Client: The target is acetaldehyde dehydrogenase from Pseudomonadota: MIERVIATEAACALIERLRQQHGKIFFYQSHGCCEGSVPMCFAEGEMGLNSEDVQLGAIGGVPFYASRGQSDYLQGLQLTIDVVPGDGGTFSLEEGSGQHFVARLRLWTDDEARALQAQQAG

The starting minibinder is: GFSRGEREIIMGLFEVVRAMMREKDREEFARRFAEIYEKNRGNMDGFLRDLRRIAEEKFDGRKMRSFDKLERKAREKAAALN

Backbone model:
């Protein structure tokens, strides 16, 4: 099973803390090119998804979404969600925690890309 | 013009509101966002009023409830900059 989005242990720890603080949460990958886009974290009801938005996967048990266009743009890449020191983006739930979520991008190998296409075609 | 802290709030608003827009509306939104930013330089209240007007044109009731929460947070953050 090829996962389009995964998380580091450090990111999973922050995710669990945010779930305890806020209850039901979700991620949305902002639209932008390459490393200019950032993962944003919201409590249920704080941001409204579009019907065409796509769930890329889940990290730490929390759903991770992006727009259809962003999903298409990212289909050559695996996202690893990590945390780094510093204040998070304004309006993301980790703001003020001393850490913020980042997305690190990696190109699929040819074998991985083929496996992912087979997964999506089914 | 807007202060550094105000620009951070404004950029955060751009990202969240754009994410809530249908994909077909995002290019128009980006253009109008830039226009209201320039129109309201240094005037956060005017900027937020113009942003709300755009949101009211594009969002259904569910998304408007999310926008209401976002706007309230933005006003609180702006007030805290002093």
């Amino acid at each position: 099973m090829i996962e389009r989005v995964i998380a580091t242990e450090a990111a999973c720890a922050l995710i669990e803390r945010l779930r305890q603080q806020h209850g039901k949460i979700f991620f949305y990958q902002s639209h932008g090119c390459c490393e200019g886009s950032v993962p944003m974290c919201f409590a249920e009801g704080e941001m409204g998804l579009n019907s065409e938005d796509v769930q890329l996967g889940a990290i730490g048990g929390v759903p991770f979404y992006a727009s259809r266009g962003q999903s298409d743009y990212l289909q050559g890449l695996q996202l690893t969600i990590d945390v780094v020191p510093g204040d998070g983006g304004t309006f993301s739930l980790e703001e003020g925690s001393g850490q913020h979520f980042v997305a690190r991008l990696r190109l699929w190998t040819d074998d991985e890309a083929r496996a992912l296409q087979a997964q999506q075609a089914g | 013009g807007f202060s550094r802290g105000e620009r951070e709030i404004i950029m955060g608003l751009f990202e969240v509101v754009r994410a809530m827009m249908r994909e077909k509306d995002r290019e128009e939104f980006a253009r109008r966002f830039a226009e209201i930013y320039e129109k309201n330089r240094g005037n956060m209240d005017g900027f937020l009023r113009d942003l709300r007007r755009i949101a009211e044109e594009k969002f259904d009731g569910r998304k408007m409830r999310s926008f209401d929460k976002l706007e309230r947070k933005a006003r609180e953050k702006a007030a805290a900059l002093n």

Consultant: Every structure and binding effect here is a computer prediction, not a measurement.

Client: The first trial changes binder lysine 63, which touches target Gly48 and hydrogen-bonds to Asn50, to glutamine. How does it fare against the start?

Consultant: It is predicted to fare about equally, so the start remains the running best. Gln63 hydrogen-bonds to the Gly48 backbone instead, perhaps an even trade.

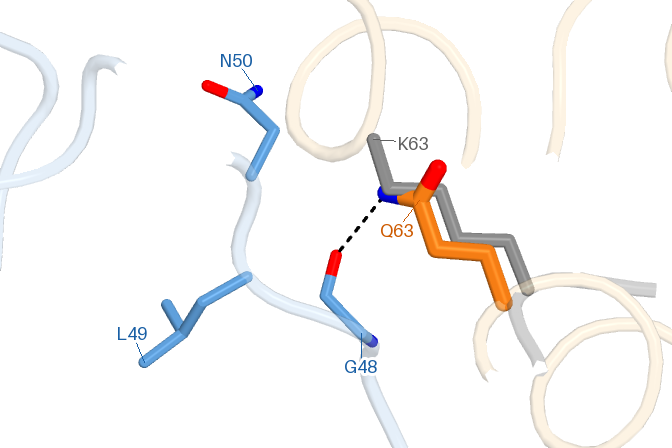
Lysine 63 to glutamine, with the old side chain gray, the new one orange, and target Gly48, Leu49 and Asn50 blue. These views use one predicted model apiece and draw its polar contacts as dashes; the text counts only contacts that most of the models share.

Client: Binder Leu13 and Leu70 both rest against target Phe91. Is leucine 13 to lysine, with leucine 70 to methionine, bad news for binding?

Consultant: Yes, very bad news in the prediction, which finds no reliable bound arrangement. A charge beside the aromatic ring may be costly, but either substitution could be responsible.

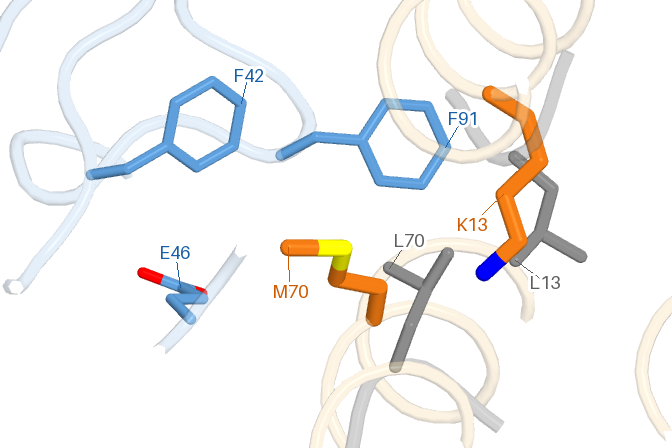
Leucine 13 to lysine and leucine 70 to methionine, near target Phe42, Glu46 and Phe91.

Client: Binder Val16 touches target Phe42 and shares Phe91 with Leu13. What are valine 16 to asparagine and leucine 13 to methionine likely to do?

Consultant: They are expected to diminish binding sharply, and the binder's placement becomes uncertain. Asparagine probably suits this greasy patch poorly, though its effect isn't isolated.

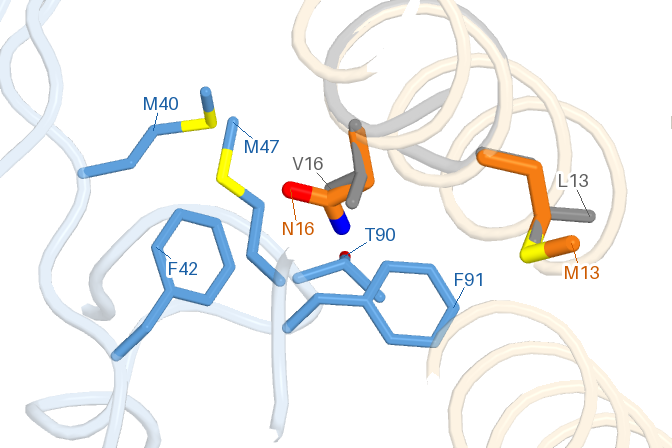
Valine 16 to asparagine and leucine 13 to methionine, overlaid on the earlier design's pose near target Phe42, Met47 and Phe91.

Client: Binder Arg26 hydrogen-bonds to target Tyr28 and Ser67, while binder Ser66 bonds to the target's Gly45 backbone and touches Met47. How does arginine 26 to glutamine with serine 66 to histidine fare?

Consultant: Far worse, with no dependable complex predicted. Glutamine may fall short of arginine's partners, or histidine may crowd the target loop.

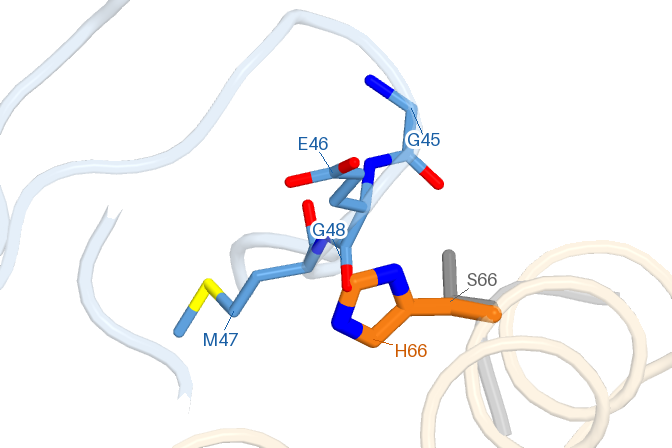
Serine 66 to histidine, beside target Gly45 through Gly48.

Client: Binder Met20 lies against target Met47 and Gly48. Is methionine 20 to threonine bad news?

Consultant: Yes, predicted binding is far worse, and no clear docking emerges. A short, branched, polar side chain probably cannot replace methionine's flexible hydrophobic reach.

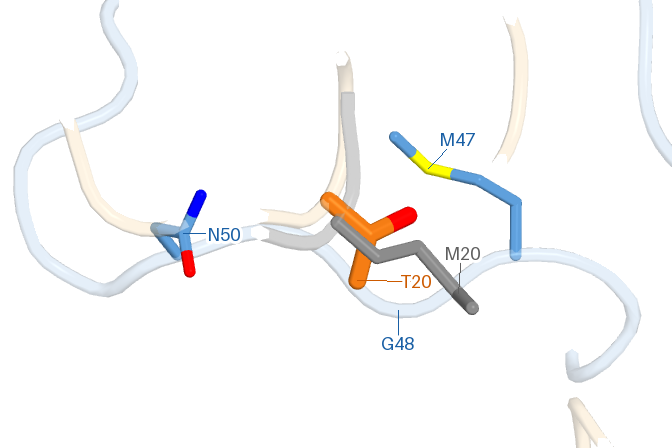
Methionine 20 to threonine, near target Met47, Gly48 and Asn50.

Client: At those same contacts around target Met47, what are methionine 20 to leucine and serine 66 to isoleucine likely to do?

Consultant: Greatly diminish predicted binding. Both still touch Met47, but Leu20 loses target Gly48 and Ile66 loses the hydrogen bond to Gly45. Hydrophobicity alone seems insufficient at this loop.

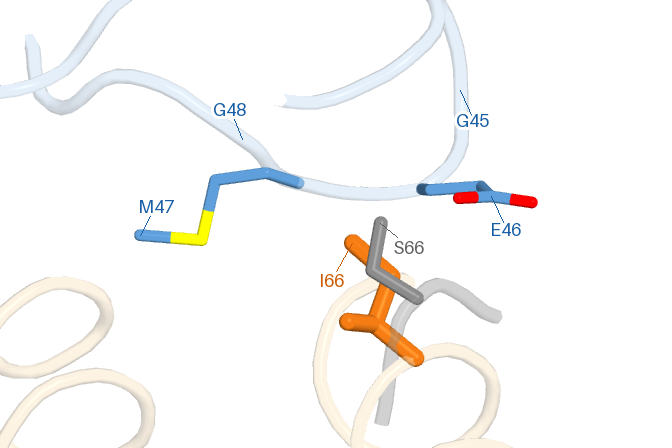
Serine 66 to isoleucine, beside target Gly45 through Gly48.

Client: Binder Glu8 only grazes target Thr90. How does glutamate 8 to arginine compare with the running best?

Consultant: It is predicted to fare far better and is carried forward. Arg8 hydrogen-bonds to the target's Gly88 backbone and, through its own backbone, to Thr90. Removing a negative charge near target Asp87 and Glu95 may be the main benefit.

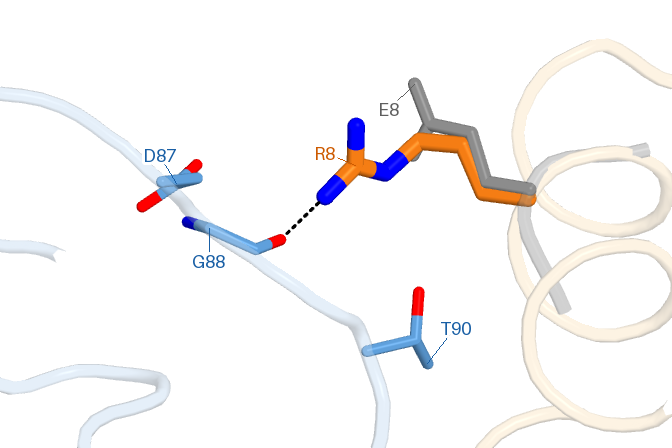
Glutamate 8 to arginine, near target Asp87, Gly88 and Thr90.

Client: Binder Lys73 forms a salt bridge with target Glu46 and leans on Phe91. Is lysine 73 to tyrosine bad news?

Consultant: Yes, modelled binding falls steeply, leaving no trustworthy placement. Lysine offers a hydrocarbon stem for the ring and a charge for the acid, a combination tyrosine presumably cannot match.

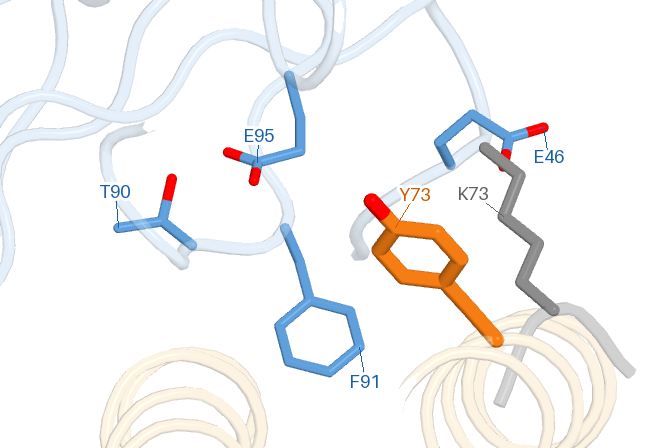
Lysine 73 to tyrosine, near target Glu46, Phe91 and Glu95.

Client: Binder Lys69 hardly reaches target Glu44 and Gly45. What is lysine 69 to isoleucine likely to do?

Consultant: It is expected to enhance binding, and joins Arg8 in the running best. Ile69 settles against target Glu46, suggesting that close packing serves better here than a loosely placed charge.

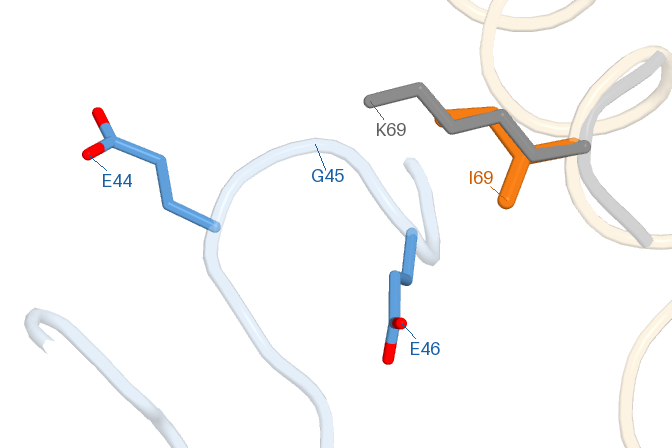
Lysine 69 to isoleucine, beside target Glu44, Gly45 and Glu46.

Client: Binder Ile9 brushes target Thr90 and Phe91. How does isoleucine 9 to tyrosine fare, with serine 66 to glutamine at the Gly45 and Met47 contact?

Consultant: Far worse in the prediction, with no convincing bound structure. Another enlargement at position 66 suggests crowding, although Tyr9 could also be responsible.

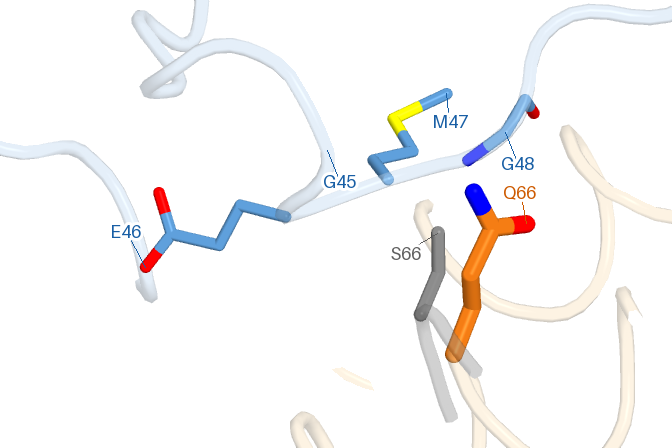
Serine 66 to glutamine, beside target Gly45 through Gly48.

Client: Binder Ala19 touches target Tyr28, and its backbone hydrogen-bonds to Asn50. Is alanine 19 to tyrosine bad news?

Consultant: Yes, predicted binding is worse. Tyr19 keeps those contacts and adds target Ser30 and Met40, but binder Glu23 loses its hydrogen bonds to target Ser67, Arg68 and Gly69. The ring may nudge the neighboring helix out of place.

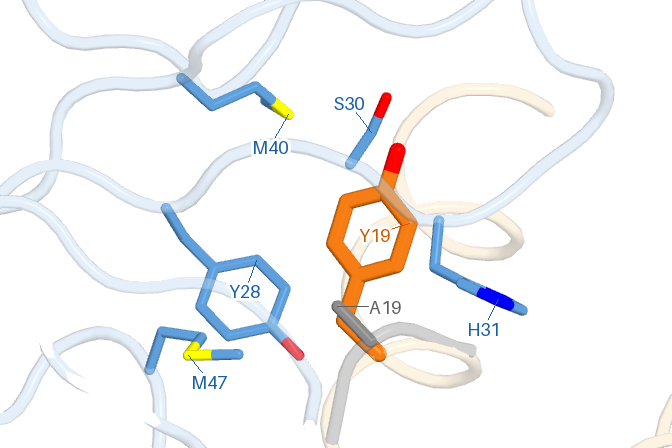
Alanine 19 to tyrosine, near target Tyr28, Ser30 and Met40.

Client: Binder Arg8 now bonds to target Gly88 and Thr90 and forms a salt bridge with Glu95. What is arginine 8 to proline likely to do?

Consultant: Next to nothing to predicted binding, so Arg8 stays. Pro8 retains only the backbone bond to Thr90, which suggests that losing glutamate matters more than gaining arginine's contacts.

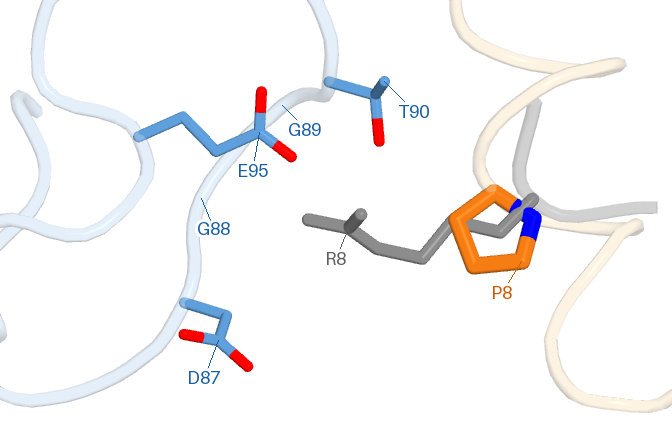
Arginine 8 to proline, near target Gly88, Thr90 and Glu95.

Client: How does serine 66 to alanine fare, given serine's contacts with target Gly45 and Met47?

Consultant: About equally, by prediction, and Ser66 stays. Ala66 gives up the hydrogen bond but fits against target Glu46 and Met47. Small size appears more important than the hydroxyl.

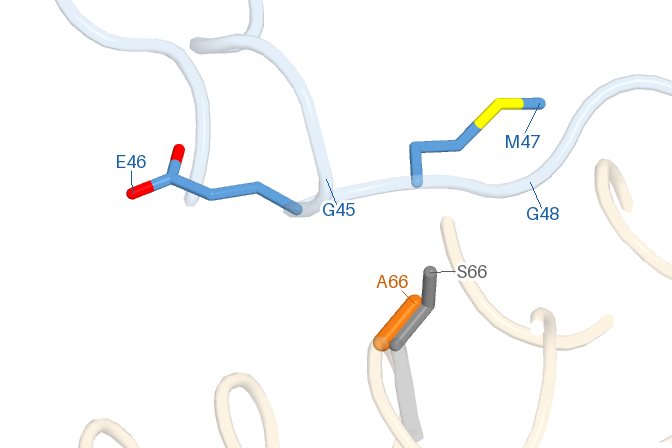
Serine 66 to alanine, beside target Gly45 through Gly48.

Client: Binder Ala74 touches target Phe91. Is alanine 74 to valine bad news?

Consultant: Neither good nor bad for computed binding, so Ala74 stays. Valine meets the same ring, where there seems to be room for a little more bulk.

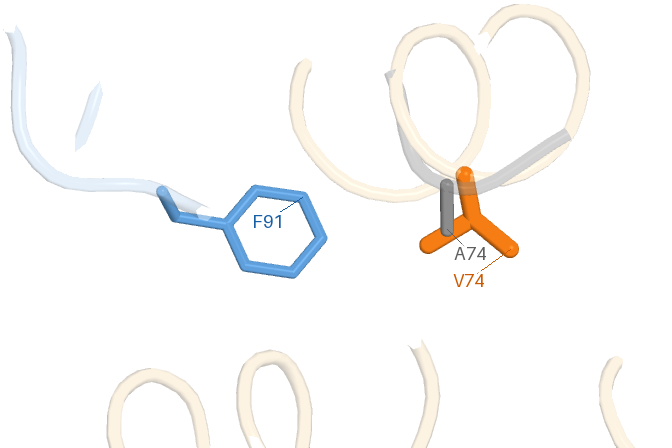
Alanine 74 to valine, beside target Phe91.

Client: What should we expect from isoleucine 9 to alanine, at the fringe of target Thr90 and Phe91, plus alanine 19 to aspartate, at the Tyr28 and Asn50 contact?

Consultant: Essentially unchanged predicted binding, and neither is kept. Ala9 skims Phe91. Asp19 keeps alanine's partners, touches target Ser30 and hydrogen-bonds to the His31 backbone, while binder Arg26 loses its bond to Tyr28. Gains and losses may cancel.

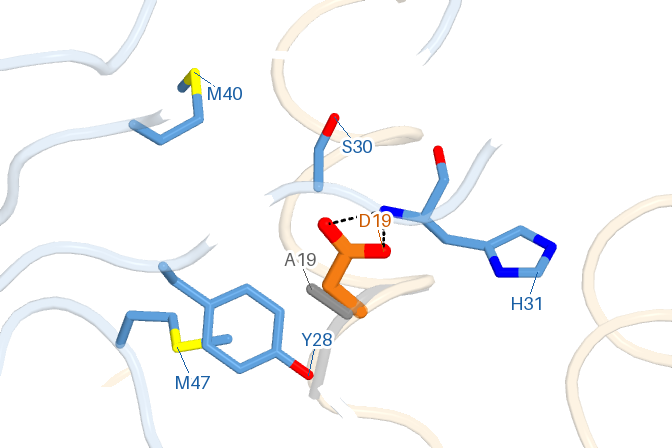
Alanine 19 to aspartate, near target Tyr28, Ser30 and His31.

Client: Binder Arg18 now only brushes target His31, and binder Lys63 contacts target Gly48 and Asn50. How does arginine 18 to tyrosine with lysine 63 to isoleucine fare?

Consultant: It is predicted to fare better, and both enter the running best. Tyr18 lies against His31, while Ile63 keeps Gly48 and releases Asn50. Binder Val16 also reaches target Met47, and nearby hydrogen bonds rearrange. Improved packing is plausible, but neither substitution can take the credit alone.

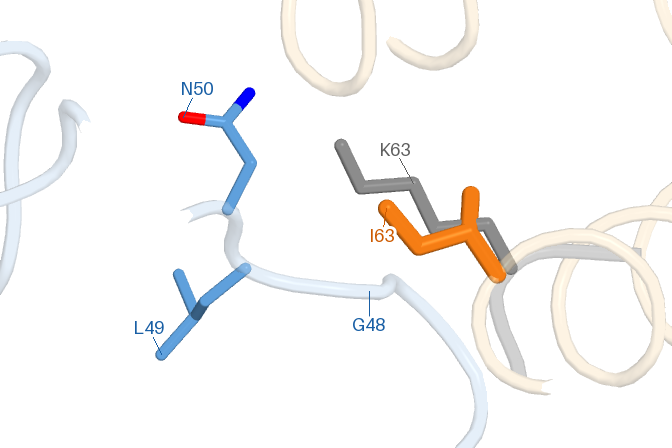
Lysine 63 to isoleucine, beside target Gly48, Leu49 and Asn50.

Client: Is leucine 13 to alanine with alanine 74 to valine bad news, given that both old residues touch target Phe91?

Consultant: No, predicted binding is about the same, and the running best stands. Ala13 scarcely reaches the ring, while Val74 holds contact. Valine may compensate, or leucine's bulk may be dispensable.

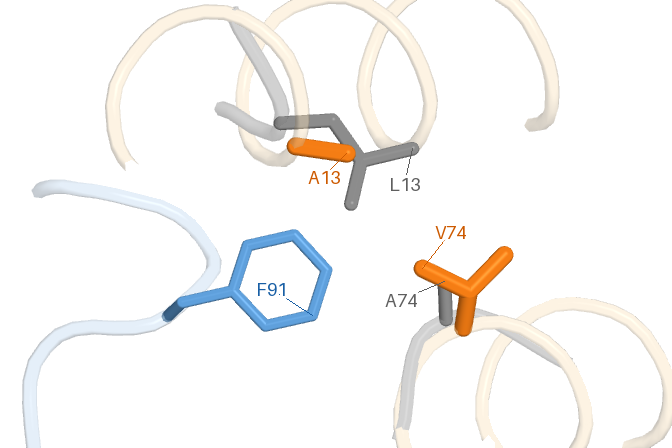
Leucine 13 to alanine and alanine 74 to valine, around target Phe91.

Client: Which design ranks best overall?

Consultant: The one combining glutamate 8 to arginine, arginine 18 to tyrosine, lysine 63 to isoleucine and lysine 69 to isoleucine. Its interface is confidently modelled, and it is predicted to bind far better than the start: GFSRGERRIIMGLFEVVYAMMREKDREEFARRFAEIYEKNRGNMDGFLRDLRRIAEEKFDGRIMRSFDILERKAREKAAALN

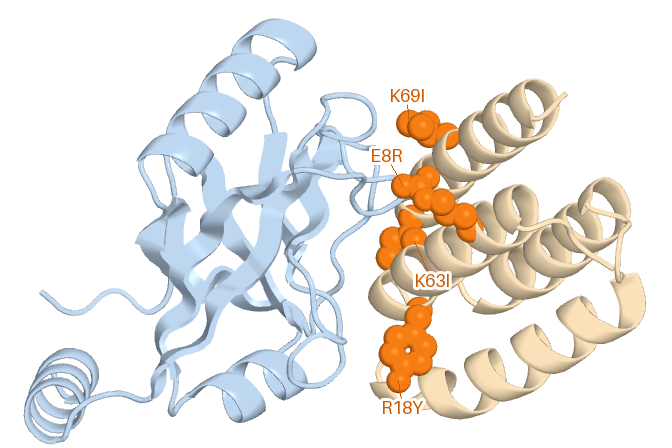
The whole final complex, with the target pale blue, the binder pale orange and side chains that differ from the start as orange spheres.

Client: So what does this target want from a binder?

Consultant: The predictions favor nonpolar cover for target Phe91, supplied by binder Leu13 and Val16 on the first helix and Leu70, Ala74 and the stems of Lys73 and Lys77 on the fourth. Those lysines also pair with target Glu46 and Glu95. Binder positions 13 and 74 tolerate some change in size.

Along the target loop from Gly45 to Asn50, they favor methionine at binder position 20, a small residue at 66 and isoleucine at 69. Tyr18 and Ile63 are favored as a pair. At position 8, avoiding glutamate seems to matter most.

They disfavor threonine at 20 and tyrosine at 19 or 73. Bulk at 66 and polar residues at 13 or 16 also look best avoided, though that evidence comes only from paired substitutions.